Engineer: The target is the DUF2187 domain-containing protein from Secundilactobacillus, and the binder is a nanobody, numbered sequentially along its chain.
Target sequence: MFVQKIMTGDFVKCSQDDQFKQPFFGRVCRVIGQQAVVEVLNFHFTDRQIVSTNDFYVTIPTKNLRRVKITKCQRPDLSS
Starting nanobody: QVQLQESGGGLVQAGGSLRLSCTYSGQTSGIKSMGWFRQAPGKERETVATIDFRYGGTQYADAVKGRFTISRDNAKDTVYLEMNSLKPEDTAVYYCASIKPLSDTVLELNWGQGTQVTVSS

Predicted complex (target, then binder):
Amino acid sequence: MFVQKIMTGDFVKCSQDDQFKQPFFGRVCRVIGQQAVVEVLNFHFTDRQIVSTNDFYVTIPTKNLRRVKITKCQRPDLSS
Amino acid sequence: QVQLQESGGGLVQAGGSLRLSCTYSGQTSGIKSMGWFRQAPGKERETVATIDFRYGGTQYADAVKGRFTISRDNAKDTVYLEMNSLKPEDTAVYYCASIKPLSDTVLELNWGQGTQVTVSS
């Protein structure tokens, strides 16, 4: 199994981490060595305290992150 | 697909209040949460508040706790951001977003066009 390289700007899913009880989705704000600072975008209700405690920015080992595809990204209404 | 429309922004004096609205429509089944985000000139977009659609739980950025309230009126398909005790630092374009995890590898993220909030001193 090949682990994808996680880069700043990637949208990710974290399926396992000691801080969280359930999987969550977020966006990588920066990569520092083998860890990433992730802005939490969607999380299970049972993890709400961890999200609040970290002001939505959590540090996660990159090995626990998997890049996800974003669909329906806002697009180009700027011309209308 | 989900369509989002924000309204309620404007110019207000410091200490004042505004209420933003975000009406969601279209294929809204499966939305797990919605939130308000903001982007000030020269800064990155940041999370302001989120609301969970299943449990109703709300979460706030430290900078707005005690001053802002996110709420949802399910009958009107609308999420609100009540902003009180506004400060010049709250000046930004405010965006509403909906979040639907579609699978382990795909996230549907929809954004509104944004509404400007300007707080003068």
No binding measurement stands behind anything said here; the structures and the verdicts of stronger or weaker are all computed.

Engineer: The first candidate is D104V, in CDR3. What does swapping that acidic side chain for a small nonpolar one do?

Analyst: It is expected to be a weaker binder, so the starting design remains the running best. In that design, the binder's D104 forms a salt bridge with the target's K13. V104 has only marginal contact with K13 and V68. The framework salt bridge between the binder's E44 and the target's R27 also disappears from the model. The likely reason is charge: valine cannot pair with a lysine.

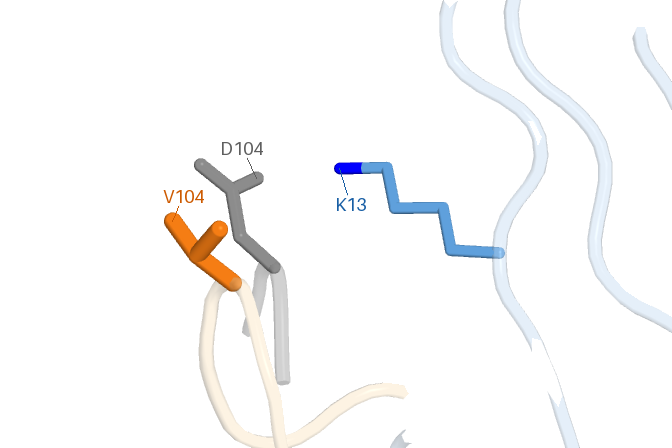
D104V, with the old side chain in gray, the new one in orange and the target's K13 in blue. Only one of the repeated predictions is pictured each time, with dashes for its possible hydrogen bonds; the text follows the consensus of the predictions, so the two can differ.

Engineer: Next, on the same starting design, three mutations together: Y55K in CDR2, and L107V and N110F in CDR3. How does this candidate fare?

Analyst: It is expected to be a far weaker binder, and the running best does not change. Before the mutations, Y55 rests against the target's F45, while L107 sits against F25 and I70 and shares backbone hydrogen bonds with K69 and T71. N110 is only marginally near K72. The model doesn't place the triple mutant reliably, so its new contacts can't be read. Lysine does give up tyrosine's aromatic ring beside F45, which may contribute, but nothing here separates the three changes.

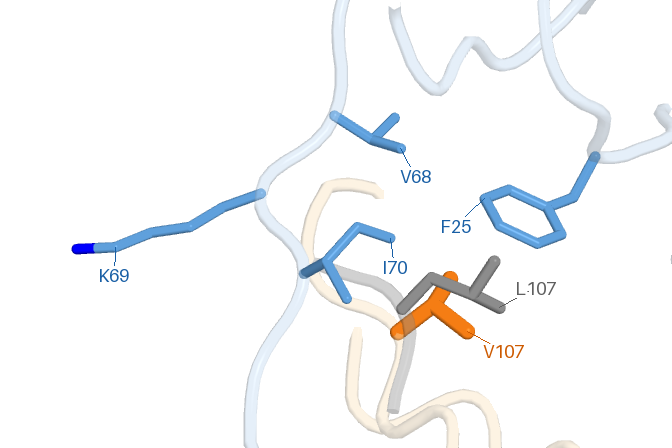
L107V, shown with the target's F25, V68, K69 and I70.

Engineer: Back to position 104 of the starting design, with D104Q. Glutamine is polar but uncharged. Is that enough opposite K13?

Analyst: The modelled interaction gets weaker, and the starting design is kept. Q104 still reaches K13 with a side-chain hydrogen bond, and its backbone hydrogen-bonds to K13 and R66. What it lacks is the salt bridge D104 makes with K13. Since polar contact survives, the missing negative charge is the probable cause, which also fits the result for D104V.

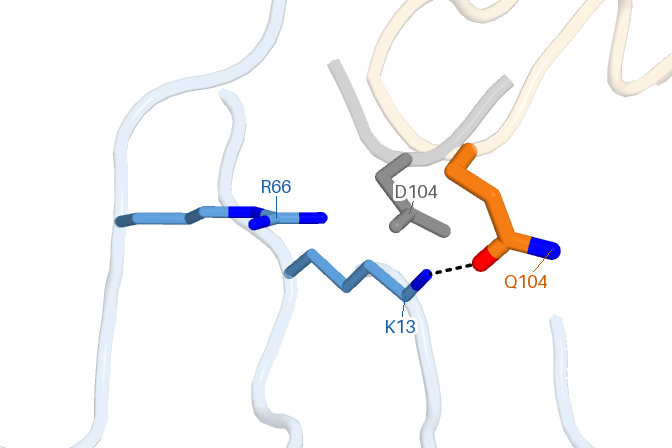
D104Q, shown with the target's K13 and R66.

Engineer: Now Y55N in CDR2 with S103I and D104Y in CDR3, again on the starting design. Does an aromatic residue at 104 offer another way to engage this surface?

Analyst: Not in this combination: it is expected to reduce affinity greatly, so the starting design still leads. The mutations replace Y55, which lies against F45, and D104, which pairs with K13; S103 is only marginally near F25. The variant has no dependable modelled placement, so what N55, I103 and Y104 would touch is unknown. Losing the acid opposite K13 may matter again, but the trio can't be untangled.

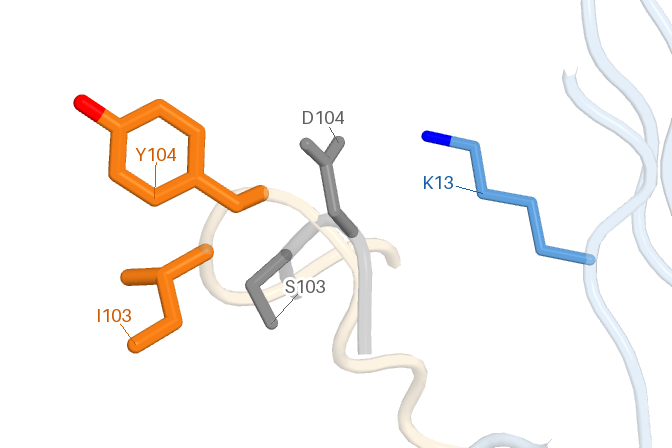
D104Y and S103I, laid onto the earlier design's pose, with the target's K13.

Engineer: A single mutation next, S33A in CDR1 of the starting design. It removes just a hydroxyl group. What happens?

Analyst: It is expected to be a weaker binder, and the running best stands. S33 makes a hydrogen bond to the target's N42, whereas A33 has only slight contact with that residue. Alanine's side chain cannot hydrogen-bond, so a polar partner for N42 has probably been lost.

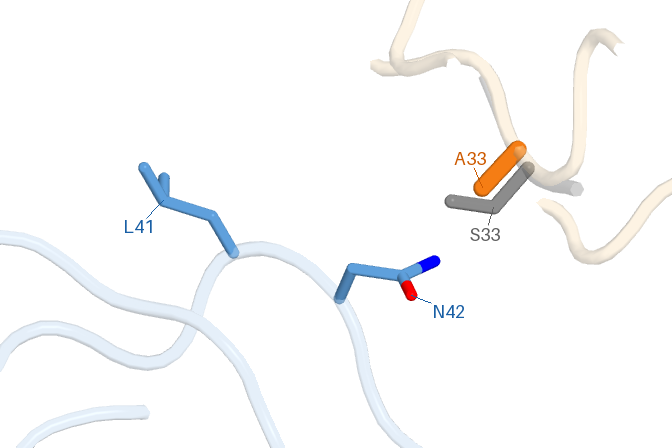
S33A, shown with the target's L41 and N42.

Engineer: The next candidate combines S33A with T50P in CDR2 and T105L in CDR3, still from the starting design. What is the verdict on the three together?

Analyst: This one is expected to be a stronger binder, and all three mutations carry forward as the new running best. A33 again has little contact with N42, but the binder's K32 now hydrogen-bonds to N42. At position 50, threonine touches only F56, while proline touches both F43 and F56. At 105, threonine offers just a backbone hydrogen bond with K69; leucine keeps that and adds contact with K13, R66 and V68. Added nonpolar contact at 50 and 105 may explain the gain, though this candidate alone can't divide the credit. S33A had looked unfavorable by itself.

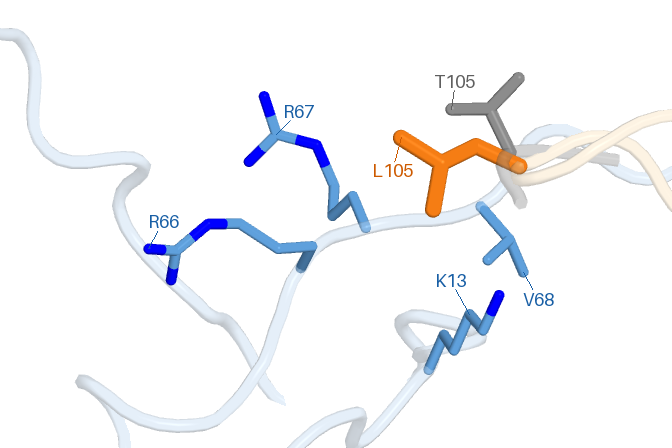
T105L, shown with the target's K13, R66, R67 and V68.

Engineer: Then P50T, made on that new running best, tests one of the three by itself. What does putting threonine back do?

Analyst: The modelled interaction gets far weaker, so P50 stays. T50 keeps its contact with F56 but loses F43. Nearby, the binder's Q59 gives up a hydrogen bond to the backbone of R48. This isolates position 50: in this background, proline is strongly favored over threonine. Its nonpolar ring is probably a better match for two phenylalanines.

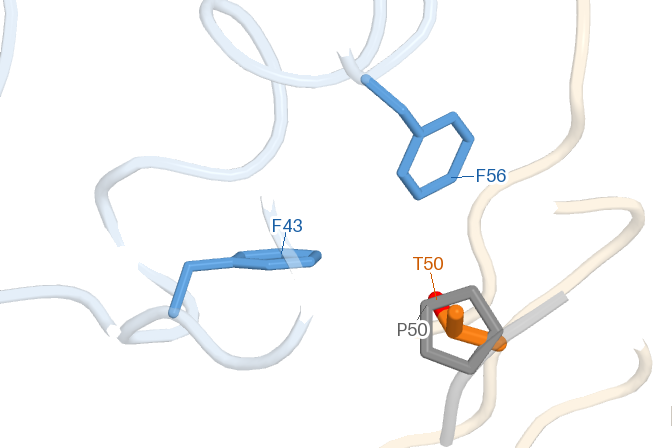
P50T, shown with the target's F43 and F56.

Engineer: Keeping P50, the next candidate carries Y55W in CDR2 plus L105R and N110G in CDR3. How do a larger aromatic, a positive charge and a glycine work out together?

Analyst: They are expected to make a far weaker binder, and the running best is unchanged. W55 still sits against F45, as Y55 does. L105 touches K13, R66 and V68, but R105 loses those contacts and places its positive charge near that of R66, keeping only the backbone hydrogen bond with K69. Contact between position 110 and C73 shrinks with glycine. Repulsion between the two arginines is a likely contributor, though the share of each mutation is unresolved.

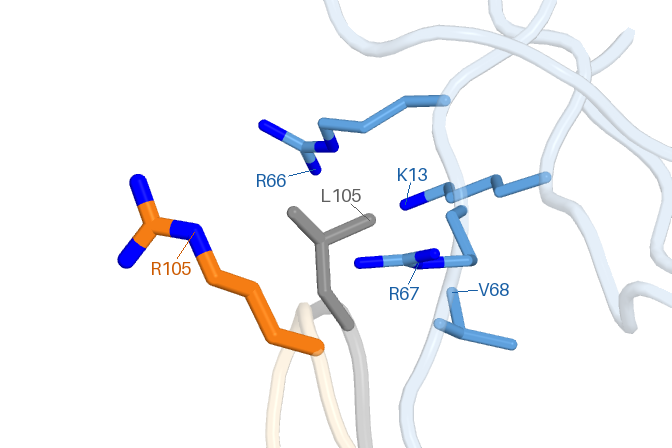
L105R, shown with the target's K13, R66, R67 and V68.

Engineer: From the same running best, consider Q59R in CDR2 with D104Q and L107Q in CDR3. What is predicted?

Analyst: It is expected to reduce affinity sharply, so none of the three is kept. Q59 hydrogen-bonds to the backbone of R48 and touches S52 and F56. D104 holds its salt bridge with K13, and L107 sits against F25 and I70. No trustworthy arrangement emerges for the variant, leaving the replacement contacts unknown. A polar glutamine is probably a poor substitute for leucine beside F25 and I70, but the drop belongs to the group, not to any one member.

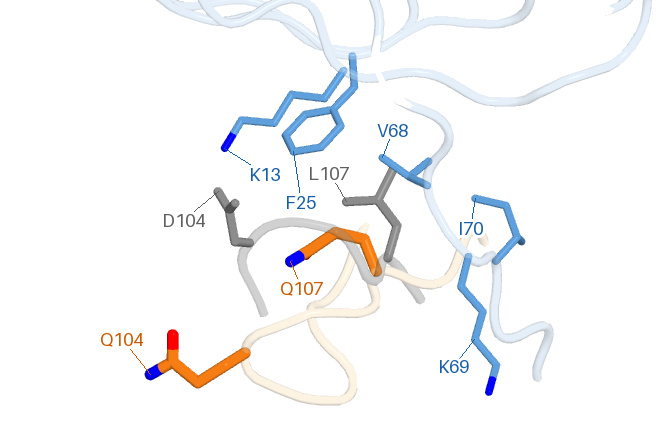
L107Q and D104Q, laid onto the earlier design's pose, with the target's K13, F25, V68, K69 and I70.

Engineer: Now A33R in CDR1 and I99F in CDR3, together on the running best. Can a long, charged side chain fit where alanine sits?

Analyst: It appears to fit, and the pair is expected to enhance affinity. Both mutations join the running best. A33 has only slight contact with N42; R33 lies against N42 and F43 and hydrogen-bonds to the backbone of F43. F99 touches L41 and N42, the same residues as I99. There is a cost, since K32 loses its contacts with N42. Arginine's reach and hydrogen-bonding ability plausibly help, but the two mutations are never separated here.

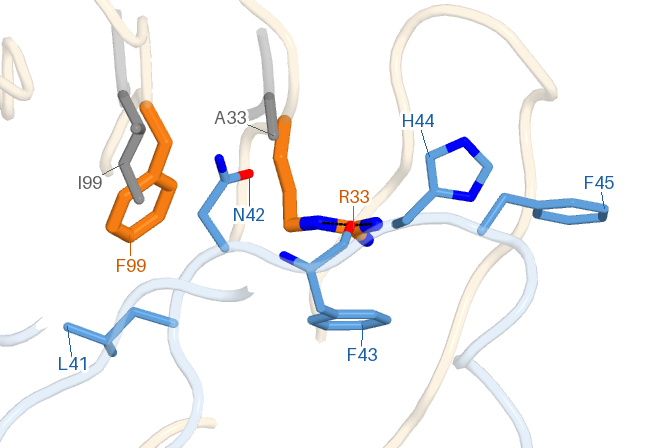
A33R and I99F, shown with the target's L41, N42, F43, H44 and F45.

Engineer: With R33 and F99 in place, the next candidate is L105T, which returns position 105 to its original residue. What does that single change do?

Analyst: The modelled interaction gets weaker, and L105 is retained. T105 preserves the backbone hydrogen bond with K69 but loses the side-chain contact with K13 and R66. Leucine's larger nonpolar side chain probably covers the carbon-rich parts of those two basic residues better. This test supports leucine over threonine on its own merits, at least in this background.

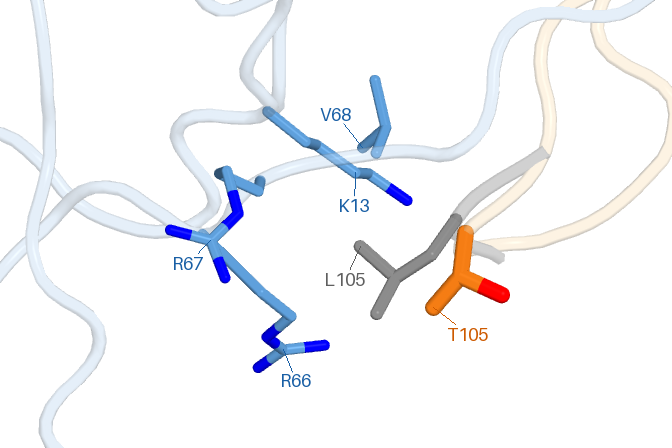
L105T, shown with the target's K13, R66, R67 and V68.

Engineer: Q59Y in CDR2 comes next, on the unchanged running best. There are phenylalanines nearby. Does an aromatic side chain suit them?

Analyst: It is expected to be a far weaker binder, so Q59 stays. The direct contacts don't explain why: Y59 touches F43, R48 and F56, just as Q59 does. The surroundings do shift. P50 loses its contact with F43, and the binder's R45 moves close to the like-charged R27 while gaining a salt bridge with E39. Tyrosine's bulk may disturb its neighbors, but that is a tentative reading.

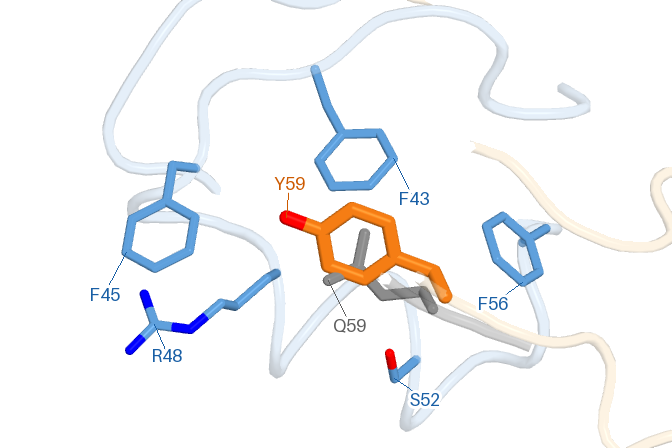
Q59Y, shown with the target's F43, F45, R48, S52 and F56.

Engineer: Next is D52N, also in CDR2 of the running best. It removes a charge while barely altering size. Is there an effect?

Analyst: Yes, it is expected to reduce affinity, and D52 is kept. Yet D52 makes only slight contact with F43 and F45, and N52 keeps a slight contact with F45 alone. That is too small a difference to account for the result with any assurance. The negative charge may matter in some way the listed contacts don't reveal.

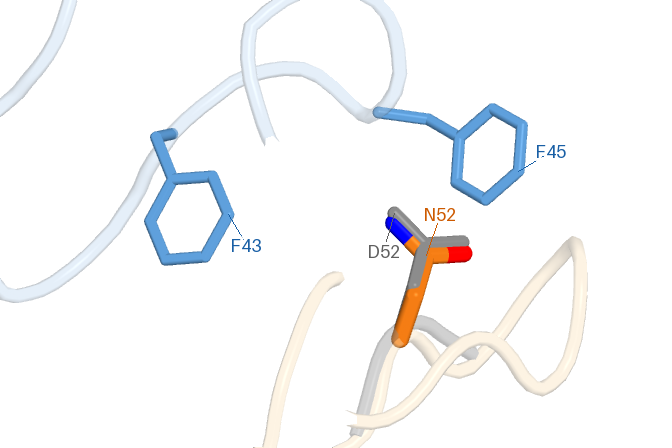
D52N, shown with the target's F43 and F45.

Engineer: Then R33K in CDR1 with L102F and L107I in CDR3, on the same running best. All three look fairly conservative or add nonpolar surface. How do they do?

Analyst: The modelled interaction gets weaker, so the existing residues remain. K33 retains R33's contacts with N42 and F43, including the hydrogen bond to the backbone of F43. F102 gains contact with T71, where L102 has little. I107 keeps L107's contacts and backbone hydrogen bonds, and adds V68. On contacts alone this looks no poorer, so the contacts leave the decline unexplained, and it can't be assigned to one mutation.

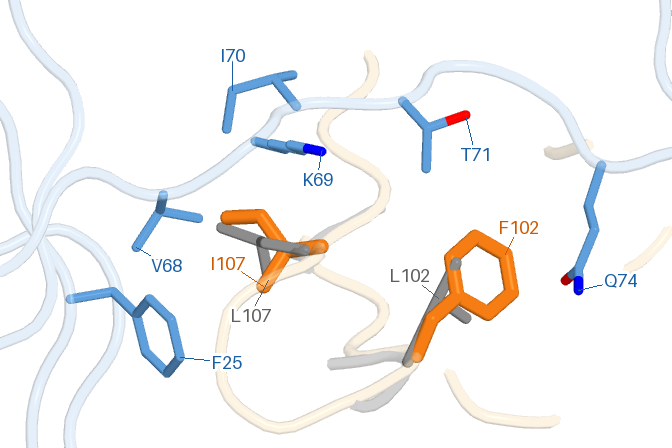
L107I and L102F, shown with the target's F25, V68, K69, I70, T71 and Q74.

Engineer: D52N returns, now with E108L and N110S in CDR3, again on the running best. What does this group do?

Analyst: It is expected to be a far weaker binder, and the running best holds. E108 touches C73, N110 hydrogen-bonds to the backbone of C73, and D52 has its slight contact with F43 and F45. The model gives no reliable placement for the variant, so the fate of those contacts is unclear. D52N alone is already predicted to be unfavorable, but less severely. The further drop comes with E108L and N110S, which aren't tested separately.

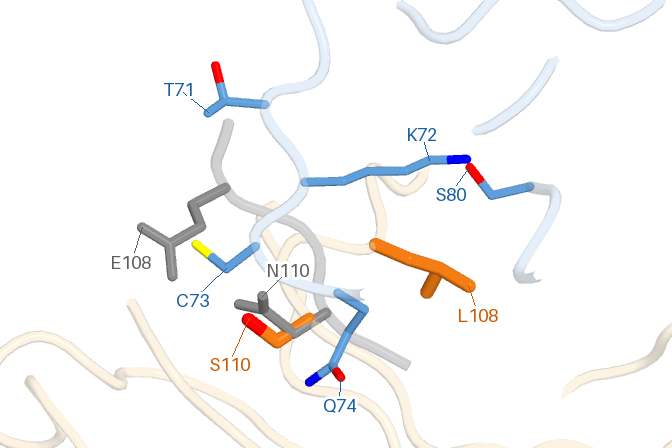
E108L and N110S, laid onto the earlier design's pose, with the target's T71, K72, C73, Q74 and S80.

Engineer: Q59R now stands alone on the running best. What does arginine do there without other mutations?

Analyst: It is expected to reduce affinity greatly, so Q59 remains. Glutamine here touches F43, R48 and F56. The modelled placement of the arginine variant isn't dependable, so no replacement contacts can be described. An added positive charge in a spot next to R48 is a plausible problem. Unlike the earlier group, this candidate isolates Q59R as damaging in the predictions.

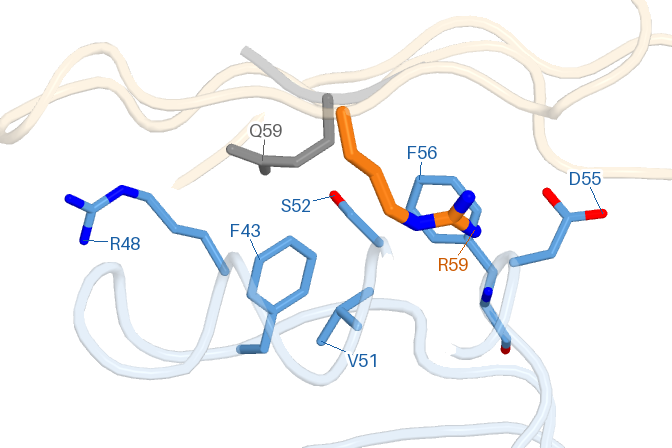
Q59R, laid onto the earlier design's pose, with the target's F43, R48, V51, S52, D55 and F56.

Engineer: And K32E, in CDR1 beside R33, on that same running best? It reverses the charge.

Analyst: It is expected to be a stronger binder, and E32 joins the running best. K32 has only slight contact with the target's N42 in this background, while E32 hydrogen-bonds to it. That new polar contact probably contributes to the gain.

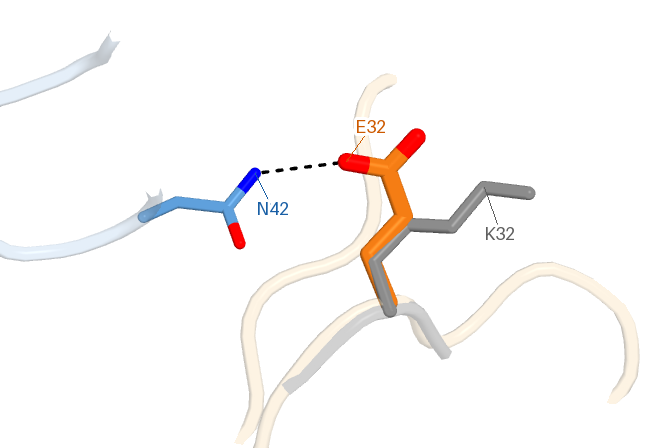
K32E, shown with the target's N42.

Engineer: So which design finishes as the overall best, and what does it carry?

Analyst: The candidate with K32E does. It combines K32E, S33R, T50P, I99F and T105L relative to the starting design, and is expected to be a far stronger binder than that design.
Final nanobody: QVQLQESGGGLVQAGGSLRLSCTYSGQTSGIERMGWFRQAPGKERETVAPIDFRYGGTQYADAVKGRFTISRDNAKDTVYLEMNSLKPEDTAVYYCASFKPLSDLVLELNWGQGTQVTVSS

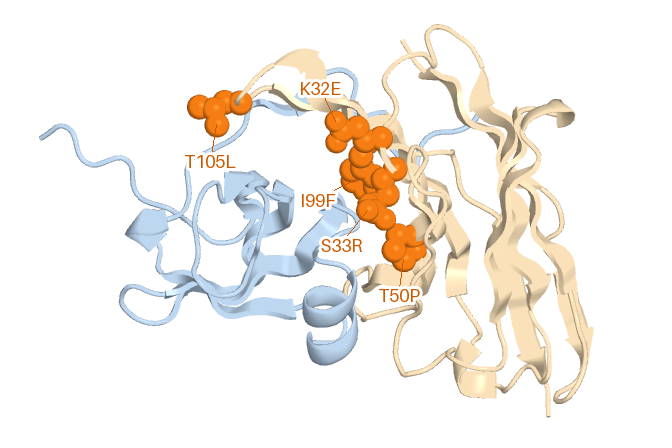
The whole final complex, with the target in pale blue, the binder in pale orange and the side chains that differ from the start as orange spheres.

Engineer: What, then, does this target want from a binder?

Analyst: The predictions favor matching a surface that mixes phenylalanines with basic residues. Opposite K13 and R66, position 104 should be acidic: valine and glutamine each look weaker alone. Beside it, position 105 favors leucine. Threonine loses contact, and arginine appears only in a poor combination, where it sits near R66.

In CDR2, proline at 50 suits F43 and F56. Glutamine at 59 is best left alone, since both arginine and tyrosine are predicted to be highly unfavorable. Aspartate at 52 is also favored over asparagine, for reasons the contacts don't show.

Around N42, polar side chains that can hydrogen-bond seem useful: glutamate at 32, and arginine at 33, which also reaches F43. Arginine's benefit is less certain because it arrives with F99, which covers L41 and N42.

Y55 against F45, and L107 against F25 and I70, are sensible to keep, but every replacement there is tested only in a group, so their individual importance remains open. The same caution covers E108 and N110 near the K72 and C73 stretch. Above all, the predictions advise against adding positive charge near R48 or R66, giving up the acid opposite K13, or assuming that a bigger aromatic side chain always helps beside phenylalanines.